Q: The target is an NTR domain-containing protein from Cotesia, possibly just one domain of it: MIRFVFLLTLSLATIYEANACSCAAFPLQQLFCESDFVIKMKIEDILKNEQSPYLMYKVNVLETYKASDAAKTALKNELVATNPESGICGLMYQRDDVVVVGGTVTNGLSHISLCELHIENAKKIAAKETNLRENYIKSCVSVV

The starting binder is an 81-residue minibinder: SIKKIFKKLTIKFFKIFFEIIYLKKNIKKKEDFDDPDEYYKYMYKVQKKIQKLRKIFQKLFKILVKMSDLFSDDELLEILQ

This is the structural model for those sequences.
Amino acid sequence: MIRFVFLLTLSLATIYEANACSCAAFPLQQLFCESDFVIKMKIEDILKNEQSPYLMYKVNVLETYKASDAAKTALKNELVATNPESGICGLMYQRDDVVVVGGTVTNGLSHISLCELHIENAKKIAAKETNLRENYIKSCVSVV
Amino acid sequence: SIKKIFKKLTIKFFKIFFEIIYLKKNIKKKEDFDDPDEYYKYMYKVQKKIQKLRKIFQKLFKILVKMSDLFSDDELLEILQ
Repeated sequence: MIRFVFLLTLSLATIYEANACSCAAFPLQQLFCESDFVIKMKIEDILKNEQSPYLMYKVNVLETYKASDAAKTALKNELVATNPESGICGLMYQRDDVVVVGGTVTNGLSHISLCELHIENAKKIAAKETNLRENYIKSCVSVV
Repeated sequence: SIKKIFKKLTIKFFKIFFEIIYLKKNIKKKEDFDDPDEYYKYMYKVQKKIQKLRKIFQKLFKILVKMSDLFSDDELLEILQ
């Protein structure tokens, strides 16, 4: 009885904790290389559907720094998904925000998160534009 | 003693658990910052702190599971009262 309750309590605590965002800190170079796409975008609308596990942004893609063929296809619908809360690694943007994000494509869905590339400050975006346009791609390792 | 160490580690496990939960539930919102850059700097720092605590938490879980095998059910009851 006591052993089972103890072990169950420890296990439930770890499961409960694991459902929350925890990101490793990586340099922008690595985050860029690991992304299926890296874009500068303006948030045009915020689409909530209670039947979807995602928060969807309708976006205007202002510049593409990197995109796989799958990402080029996925981004044609001008939708970018994220997790619905920051506590589960969602990126919380407002209409008219201009941001740089890197993300992944899974089954045609373009997804972004706090654990991937994101730059929101216009001054920092400008400071990184040469790297985003020219330098980061040159040093990407294509082997997993 | 090994029983005393086990009790101390069990207490530490739950203290870290509640600290992680407190940090997650008390994350400031974007609206609380005048400068969006300060919000994302804050979020990075909070997530990095949570990650550090999580590493310790997961290590303590493994240690406590293994150490629990050293004690009988009666001994566990005595230690954890």

Where do they meet?

A: Along the target's helical N-terminal stretch. The binder's three helices cover target Ile2, Phe6, Leu10, Ala13 and Tyr16 with mostly hydrophobic side chains, and form salt bridges to target Arg3 and Glu17. Every structure and outcome here is computed, not measured.

Q: After Q51R+F61Q, does the binder attach better?

A: No, it is predicted to attach about as before. In the binder's second helix, Phe61 rests against target Leu10 and Thr14, which Gln61 only grazes. Arg51 brushes target Leu114, where Gln51 had no steady partner. The starting design remains the baseline.

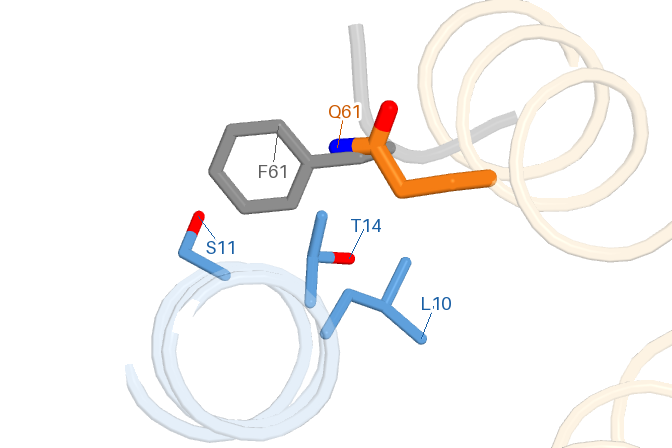
F61Q beside target Leu10, Ser11 and Thr14, with the old side chain gray, the new one orange and target residues blue. Here and below, any dashes link polar atoms that lie close in one sampled model; the text counts only contacts that most of the models share.

Q: Would R54A+D73E tighten or loosen the grip?

A: Neither, the predictions suggest, so the baseline stays. Ala54 gives up arginine's salt bridge to target Glu17. In the third helix, the longer Glu73 keeps aspartate's bridge to target Arg3 and adds hydrogen bonds to the target's N-terminal backbone. Loss and gain may cancel.

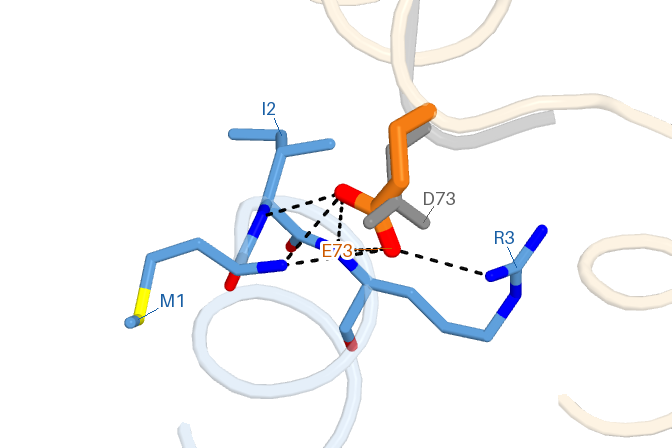
D73E near target Met1, Ile2 and Arg3, with the old binder laid onto the new pose.

Q: Is F17M+Y44K harmful or helpful?

A: Predicted to be harmful, and not kept. The first helix's Phe17 lies across target Ala13, Tyr16 and Glu17, while the second helix's Tyr44 has no steady partner. The mutant cannot be placed reliably, so contacts cannot explain the loss.

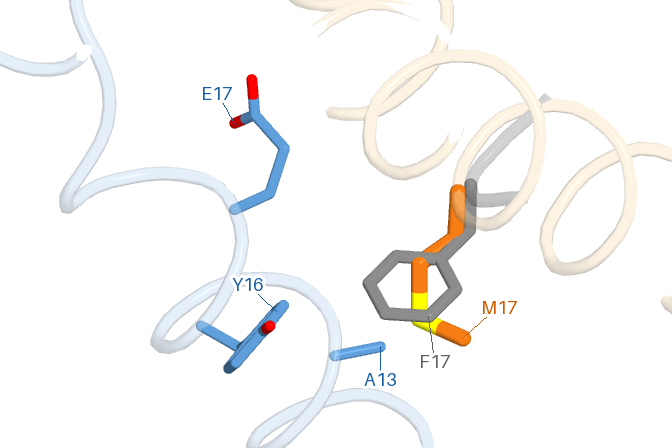
F17M near target Ala13, Tyr16 and Glu17, with the mutant laid onto the earlier design's pose.

Q: Does Q47I+S68T improve attachment?

A: Yes, greatly in the prediction, and it becomes the baseline. The pose shifts, and second-helix position 47, idle as glutamine, now nestles isoleucine among target loop residues Pro53, Tyr54, Pro84 and Ile88. Thr68, like serine, contacts target Phe6 and keeps a backbone hydrogen bond with Arg3. The new hydrophobic patch is the likely reason, though neither change appears alone.

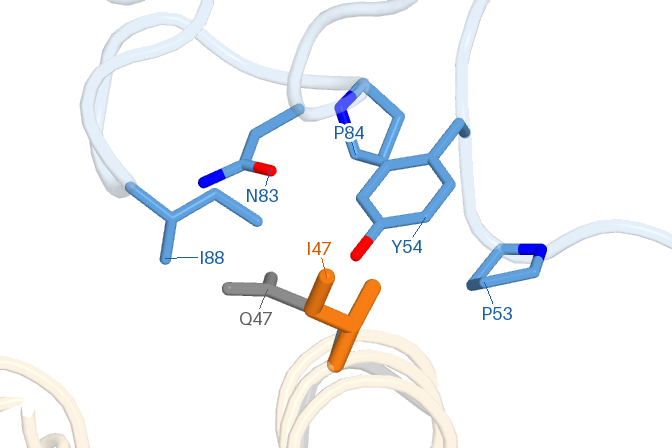
Q47I among target Pro53, Tyr54, Asn83, Pro84 and Ile88, with the old binder laid onto the new pose.

Q: Would P36D+R54K tighten or loosen the grip?

A: Loosen it, as modelled, so it is dropped. Asp36, in the second helix, meets target Thr106 more closely than proline does. Lys54 keeps arginine's salt bridges to target Glu17 and Glu85 but lies less snugly against Glu85. Arginine's broader tip may fit there better.

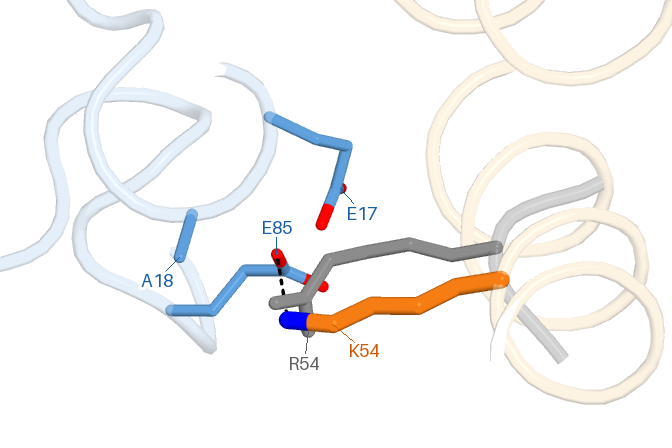
R54K near target Glu17, Ala18 and Glu85.

Q: Is F13I+T68V harmful or helpful?

A: Very harmful in the prediction, and discarded. Binder Phe13 spans target Leu10, Ala13 and Thr14, and Thr68 sits by target Arg3 and Phe6. The changes remove a ring and a hydroxyl, but with no trustworthy pose the cause is unclear.

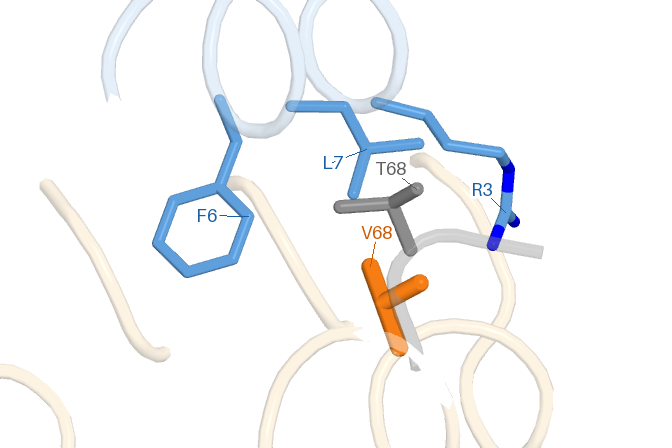
T68V near target Arg3, Phe6 and Leu7.

Q: After F17H+K24M, does the binder attach better?

A: Yes, it is predicted to, and both changes join the baseline. His17 keeps phenylalanine's contacts with target Ala13 and Tyr16, though not Glu17. Met24, also in the first helix, surrenders lysine's salt bridge and hydrogen bond to target Glu17, stays against Gly87 and Ile88, and reaches Ala18. An uncharged chain may suit those nonpolar neighbors.

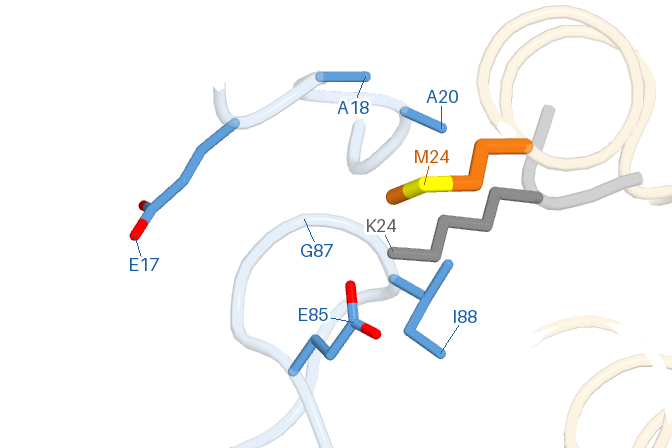
K24M near target Glu17, Ala18, Ala20, Glu85, Gly87 and Ile88.

Q: Would I47Q+Q58R tighten or loosen the grip?

A: Loosen it sharply, by prediction, so the baseline stands. Gln47 hydrogen-bonds to target Asn83 but loses isoleucine's contacts with Pro53, Tyr54 and Pro84. Arg58 bridges to target Glu85, where glutamine merely skims Thr14. The polar gains seem unable to replace the hydrophobic fit.

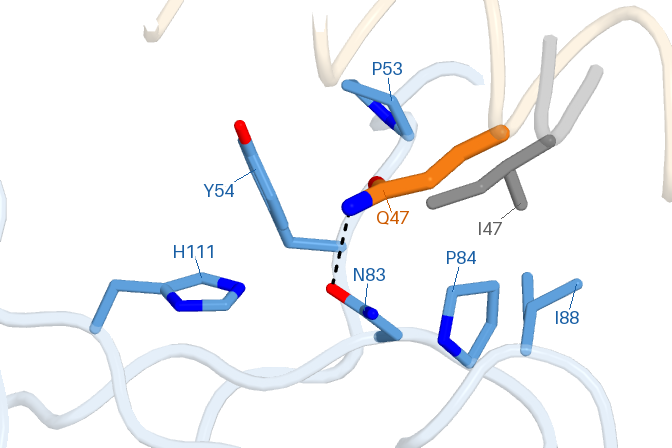
I47Q among target Pro53, Tyr54, Asn83, Pro84, Ile88 and His111.

Q: Is D37E+L80F harmful or helpful?

A: Harmful, as computed, and left behind. Second-helix Glu37 only brushes target Thr106 and Asn107, as aspartate does, and third-helix Phe80 meets target Phe6, as leucine does. Binder Ile47 slips off target Tyr54, but the changed residues' contacts explain little.

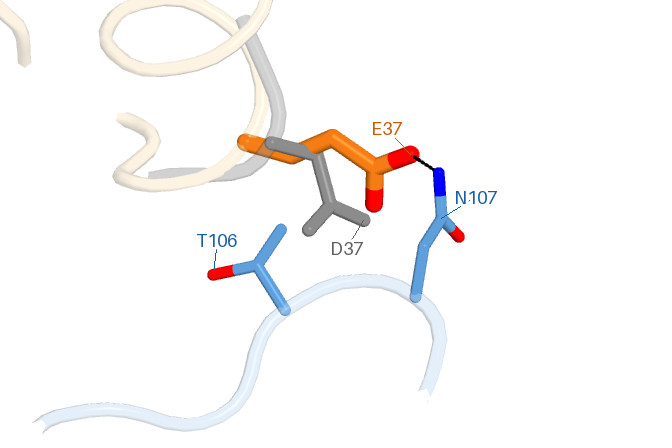
D37E near target Thr106 and Asn107.

Q: Does Y44F+F57N improve attachment?

A: Yes, in the prediction, making this the baseline. Phe44 loses tyrosine's hydrogen bond to the backbone of target Gln51 and instead lies against both Gln51 and Pro53. Asn57, in the same helix, abandons phenylalanine's contacts with target Ala13 and Thr14 and just grazes Glu17. Binder His17 gains a hydrogen bond to target Glu17. The credit cannot be divided.

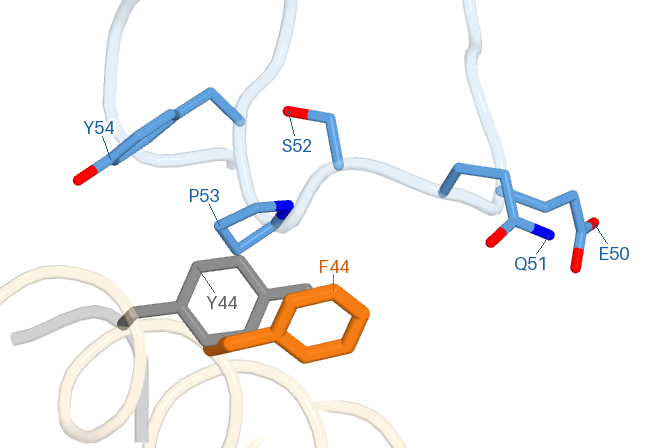
Y44F beside target Glu50, Gln51, Ser52, Pro53 and Tyr54.

Q: Would H17F+F44Y tighten or loosen the grip?

A: The predicted grip is far looser, so neither change stays. Phe17 regains target Tyr16 but cannot hydrogen-bond to Glu17 as histidine does. Tyr44 keeps target Pro53 and loses Gln51. Either loss could matter.

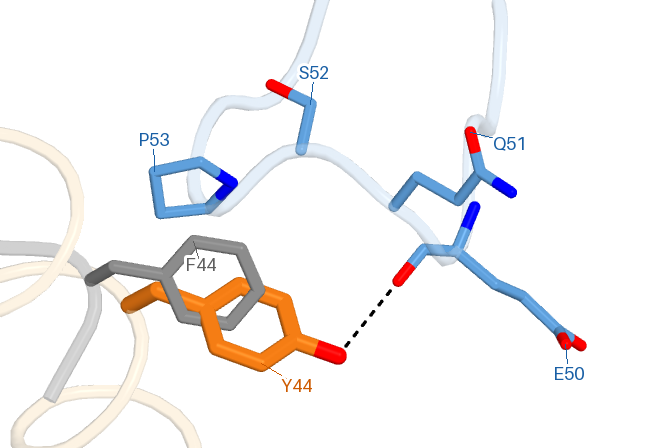
F44Y beside target Glu50, Gln51, Ser52 and Pro53.

Q: Is F44Y+I47Q harmful or helpful?

A: Strongly harmful, as modelled, and dropped. The pose moves: Tyr44 leaves target Gln51 and Pro53 to skim Ala25, and Gln47 leaves Pro53, Pro84 and Ile88 to skim Cys21 and Cys23. These more polar side chains seem unable to anchor the second helix on the target's loops.

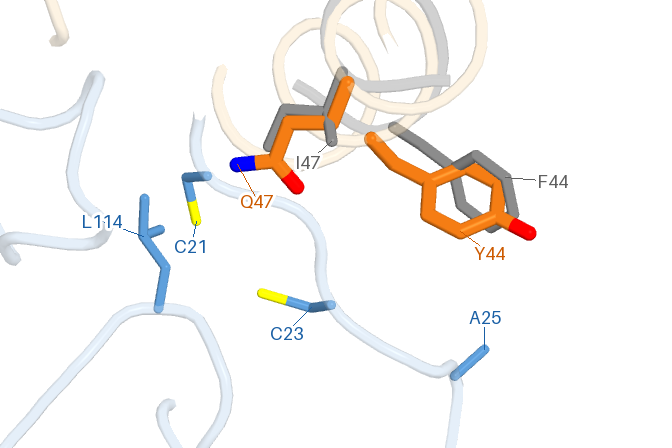
I47Q and F44Y near target Cys21, Cys23, Ala25 and Leu114, with the old binder laid onto the new pose.

Q: After H17F+F61Y, does the binder attach better?

A: No, it is predicted to attach less well, and the baseline holds. Tyr61 keeps phenylalanine's contact with target Leu10 and adds a hydrogen bond to Ser11. Phe17 trades target Glu17 for Tyr16. Both mutants restoring Phe17 fall behind, hinting that histidine's hydrogen bond is useful.

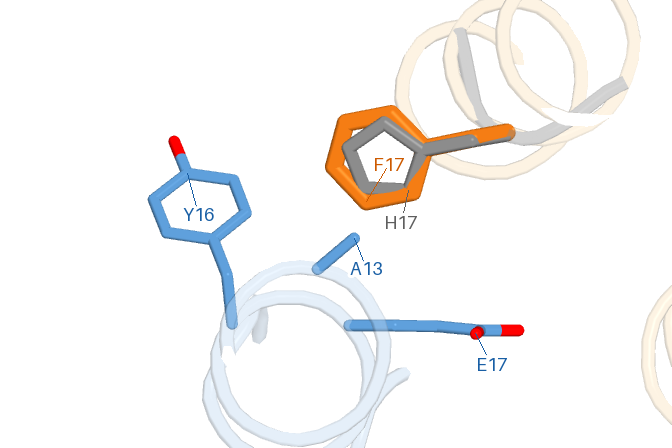
H17F near target Ala13, Tyr16 and Glu17.

Q: Would P36Y+D73Y tighten or loosen the grip?

A: Loosen it greatly, the predictions say, so it is set aside. Tyr36 leans on target Thr106 and Asn107, which proline hardly reaches. Tyr73 still meets target Ile2 but loses aspartate's salt bridge to Arg3. That charge pair, preserved earlier by glutamate, is a plausible cause.

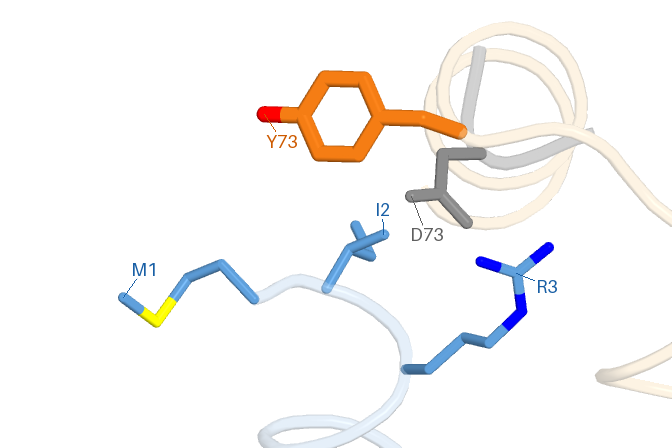
D73Y near target Met1, Ile2 and Arg3.

Q: Is I21F+Y40F harmful or helpful?

A: Very harmful by prediction, and not adopted. First-helix Phe21 keeps target Tyr16 but swaps isoleucine's Glu17 contact for Ala20. Second-helix Phe40 holds target Tyr54 but loses tyrosine's contact with Pro53. Binder Phe44 and Gln51 also lose loop contacts, suggesting a wider disturbance.

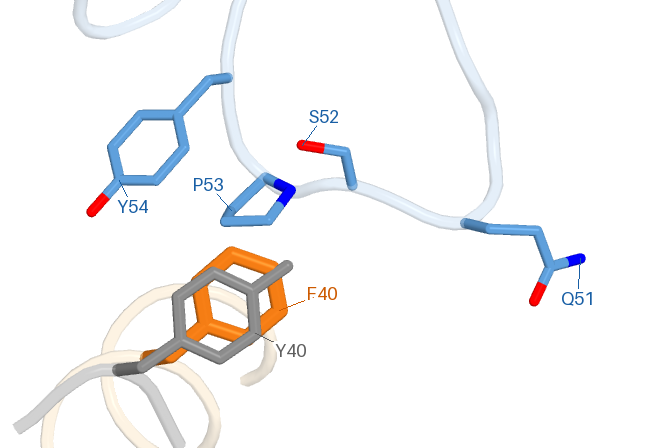
Y40F beside target Gln51, Ser52, Pro53 and Tyr54.

Q: Does F14L+F71H improve attachment?

A: No, predicted attachment is much weaker, so the baseline stays. First-helix Phe14 covers target Thr9 and Leu10, whereas the smaller leucine scarcely reaches Leu10. His71, in the loop before the third helix, keeps the backbone hydrogen bond with target Arg3. Lost cover at 14 may contribute.

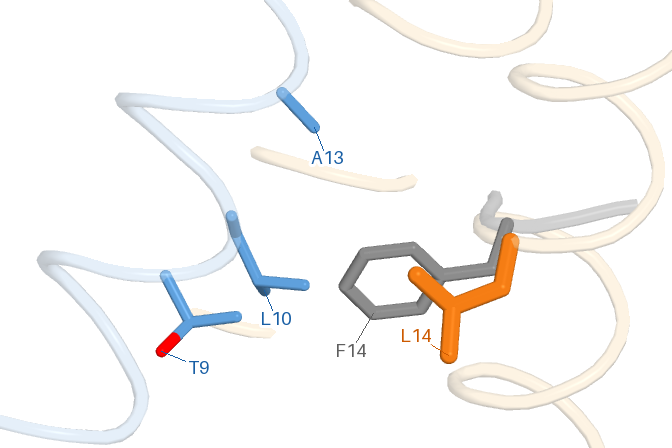
F14L near target Thr9, Leu10 and Ala13.

Q: Would I21Y+F71M tighten or loosen the grip?

A: Loosen it markedly, as computed, and it is discarded. Tyr21 only grazes target Tyr16, where isoleucine fits against Tyr16 and Glu17. Met71 preserves the backbone bond with target Arg3. Binder Lys25 and Lys30 lose hydrogen bonds to target Ala20 and Thr106. A ring may be too bulky at 21, though replacing Phe71 could also cost.

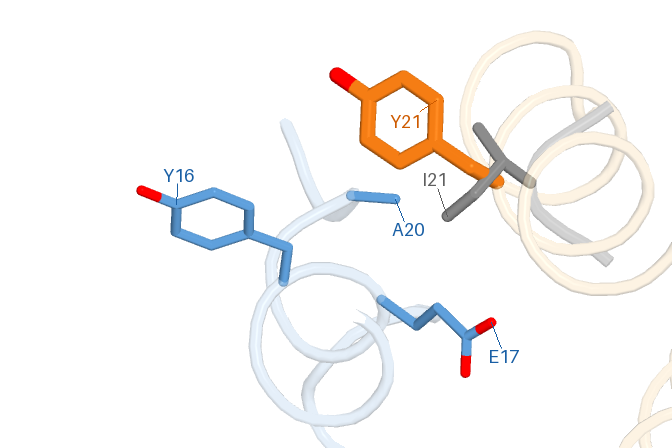
I21Y near target Tyr16, Glu17 and Ala20.

Q: Is R54K+L76F harmful or helpful?

A: Predicted to be harmful, so it is not kept. Third-helix Phe76 adds target Phe6 to leucine's contacts with Ile2 and Arg3. Lys54 bridges only to target Glu17, where arginine also bridges to Glu85. This again suggests that arginine better serves the two glutamates.

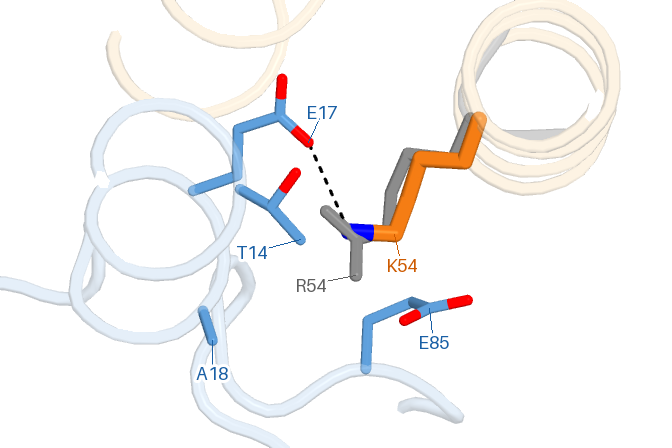
R54K near target Thr14, Glu17, Ala18 and Glu85.

Q: After V65S+S72G, does the binder attach better?

A: No, far less well in the prediction, leaving the baseline unchanged. Second-helix Val65 rests on target Leu7, which the small, polar serine hardly reaches. Gly72 loses serine's faint contact with target Arg3 and may make the binder's loop floppier. Either could contribute.

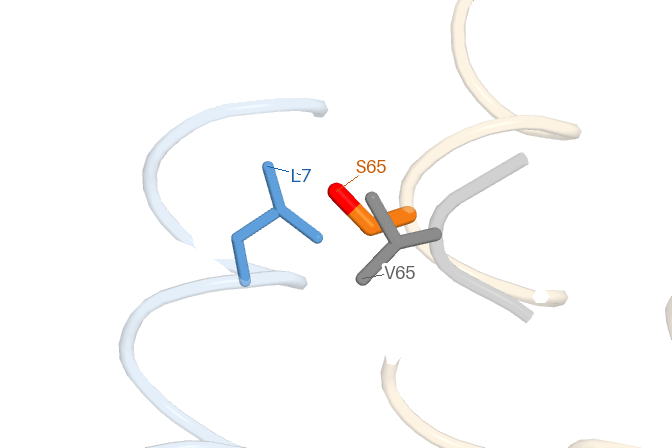
V65S beside target Leu7.

Q: Which design is best overall?

A: The one carrying F17H+K24M+Y44F+Q47I+F57N+S68T, predicted to bind far better than the start, with a confidently modelled interface: SIKKIFKKLTIKFFKIHFEIIYLMKNIKKKEDFDDPDEYYKYMFKVIKKIQKLRKINQKLFKILVKMTDLFSDDELLEILQ

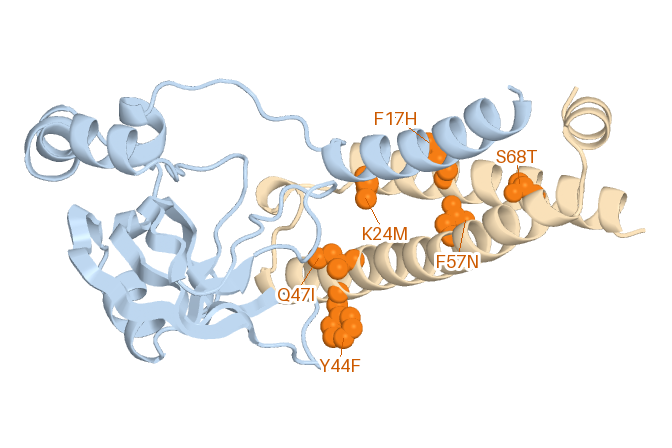
The final complex, with the target pale blue, the binder pale orange and side chains that differ from the start as orange spheres.

Q: What does this target want from a binder?

A: The predictions favor covering both its N-terminal helical stretch and its loops, though paired changes make each preference an inference.

Along the helix, they favor hydrophobic binder residues: Phe13 and Phe14 at target Leu10, Val65 at Leu7, and compact Ile21 at Tyr16. On the loops, they favor binder Ile47 among target Pro53, Pro84 and Ile88, with Phe44 and Tyr40 at Pro53 and Met24 at Gly87 and Ile88.

The favored polar partners are an acid at binder 73 for target Arg3, His17 for target Glu17, and Arg54 for target Glu17 and Glu85. Binder Thr68 and Phe71 hold backbone hydrogen bonds with target Arg3.

The predictions discourage glutamine at 47, tyrosine at 44 or 73, rings at 21, lysine at 54, and smaller side chains at 13, 14 or 65. An extra hydrogen bond or salt bridge does not appear to repay a lost hydrophobic fit in the loop patch.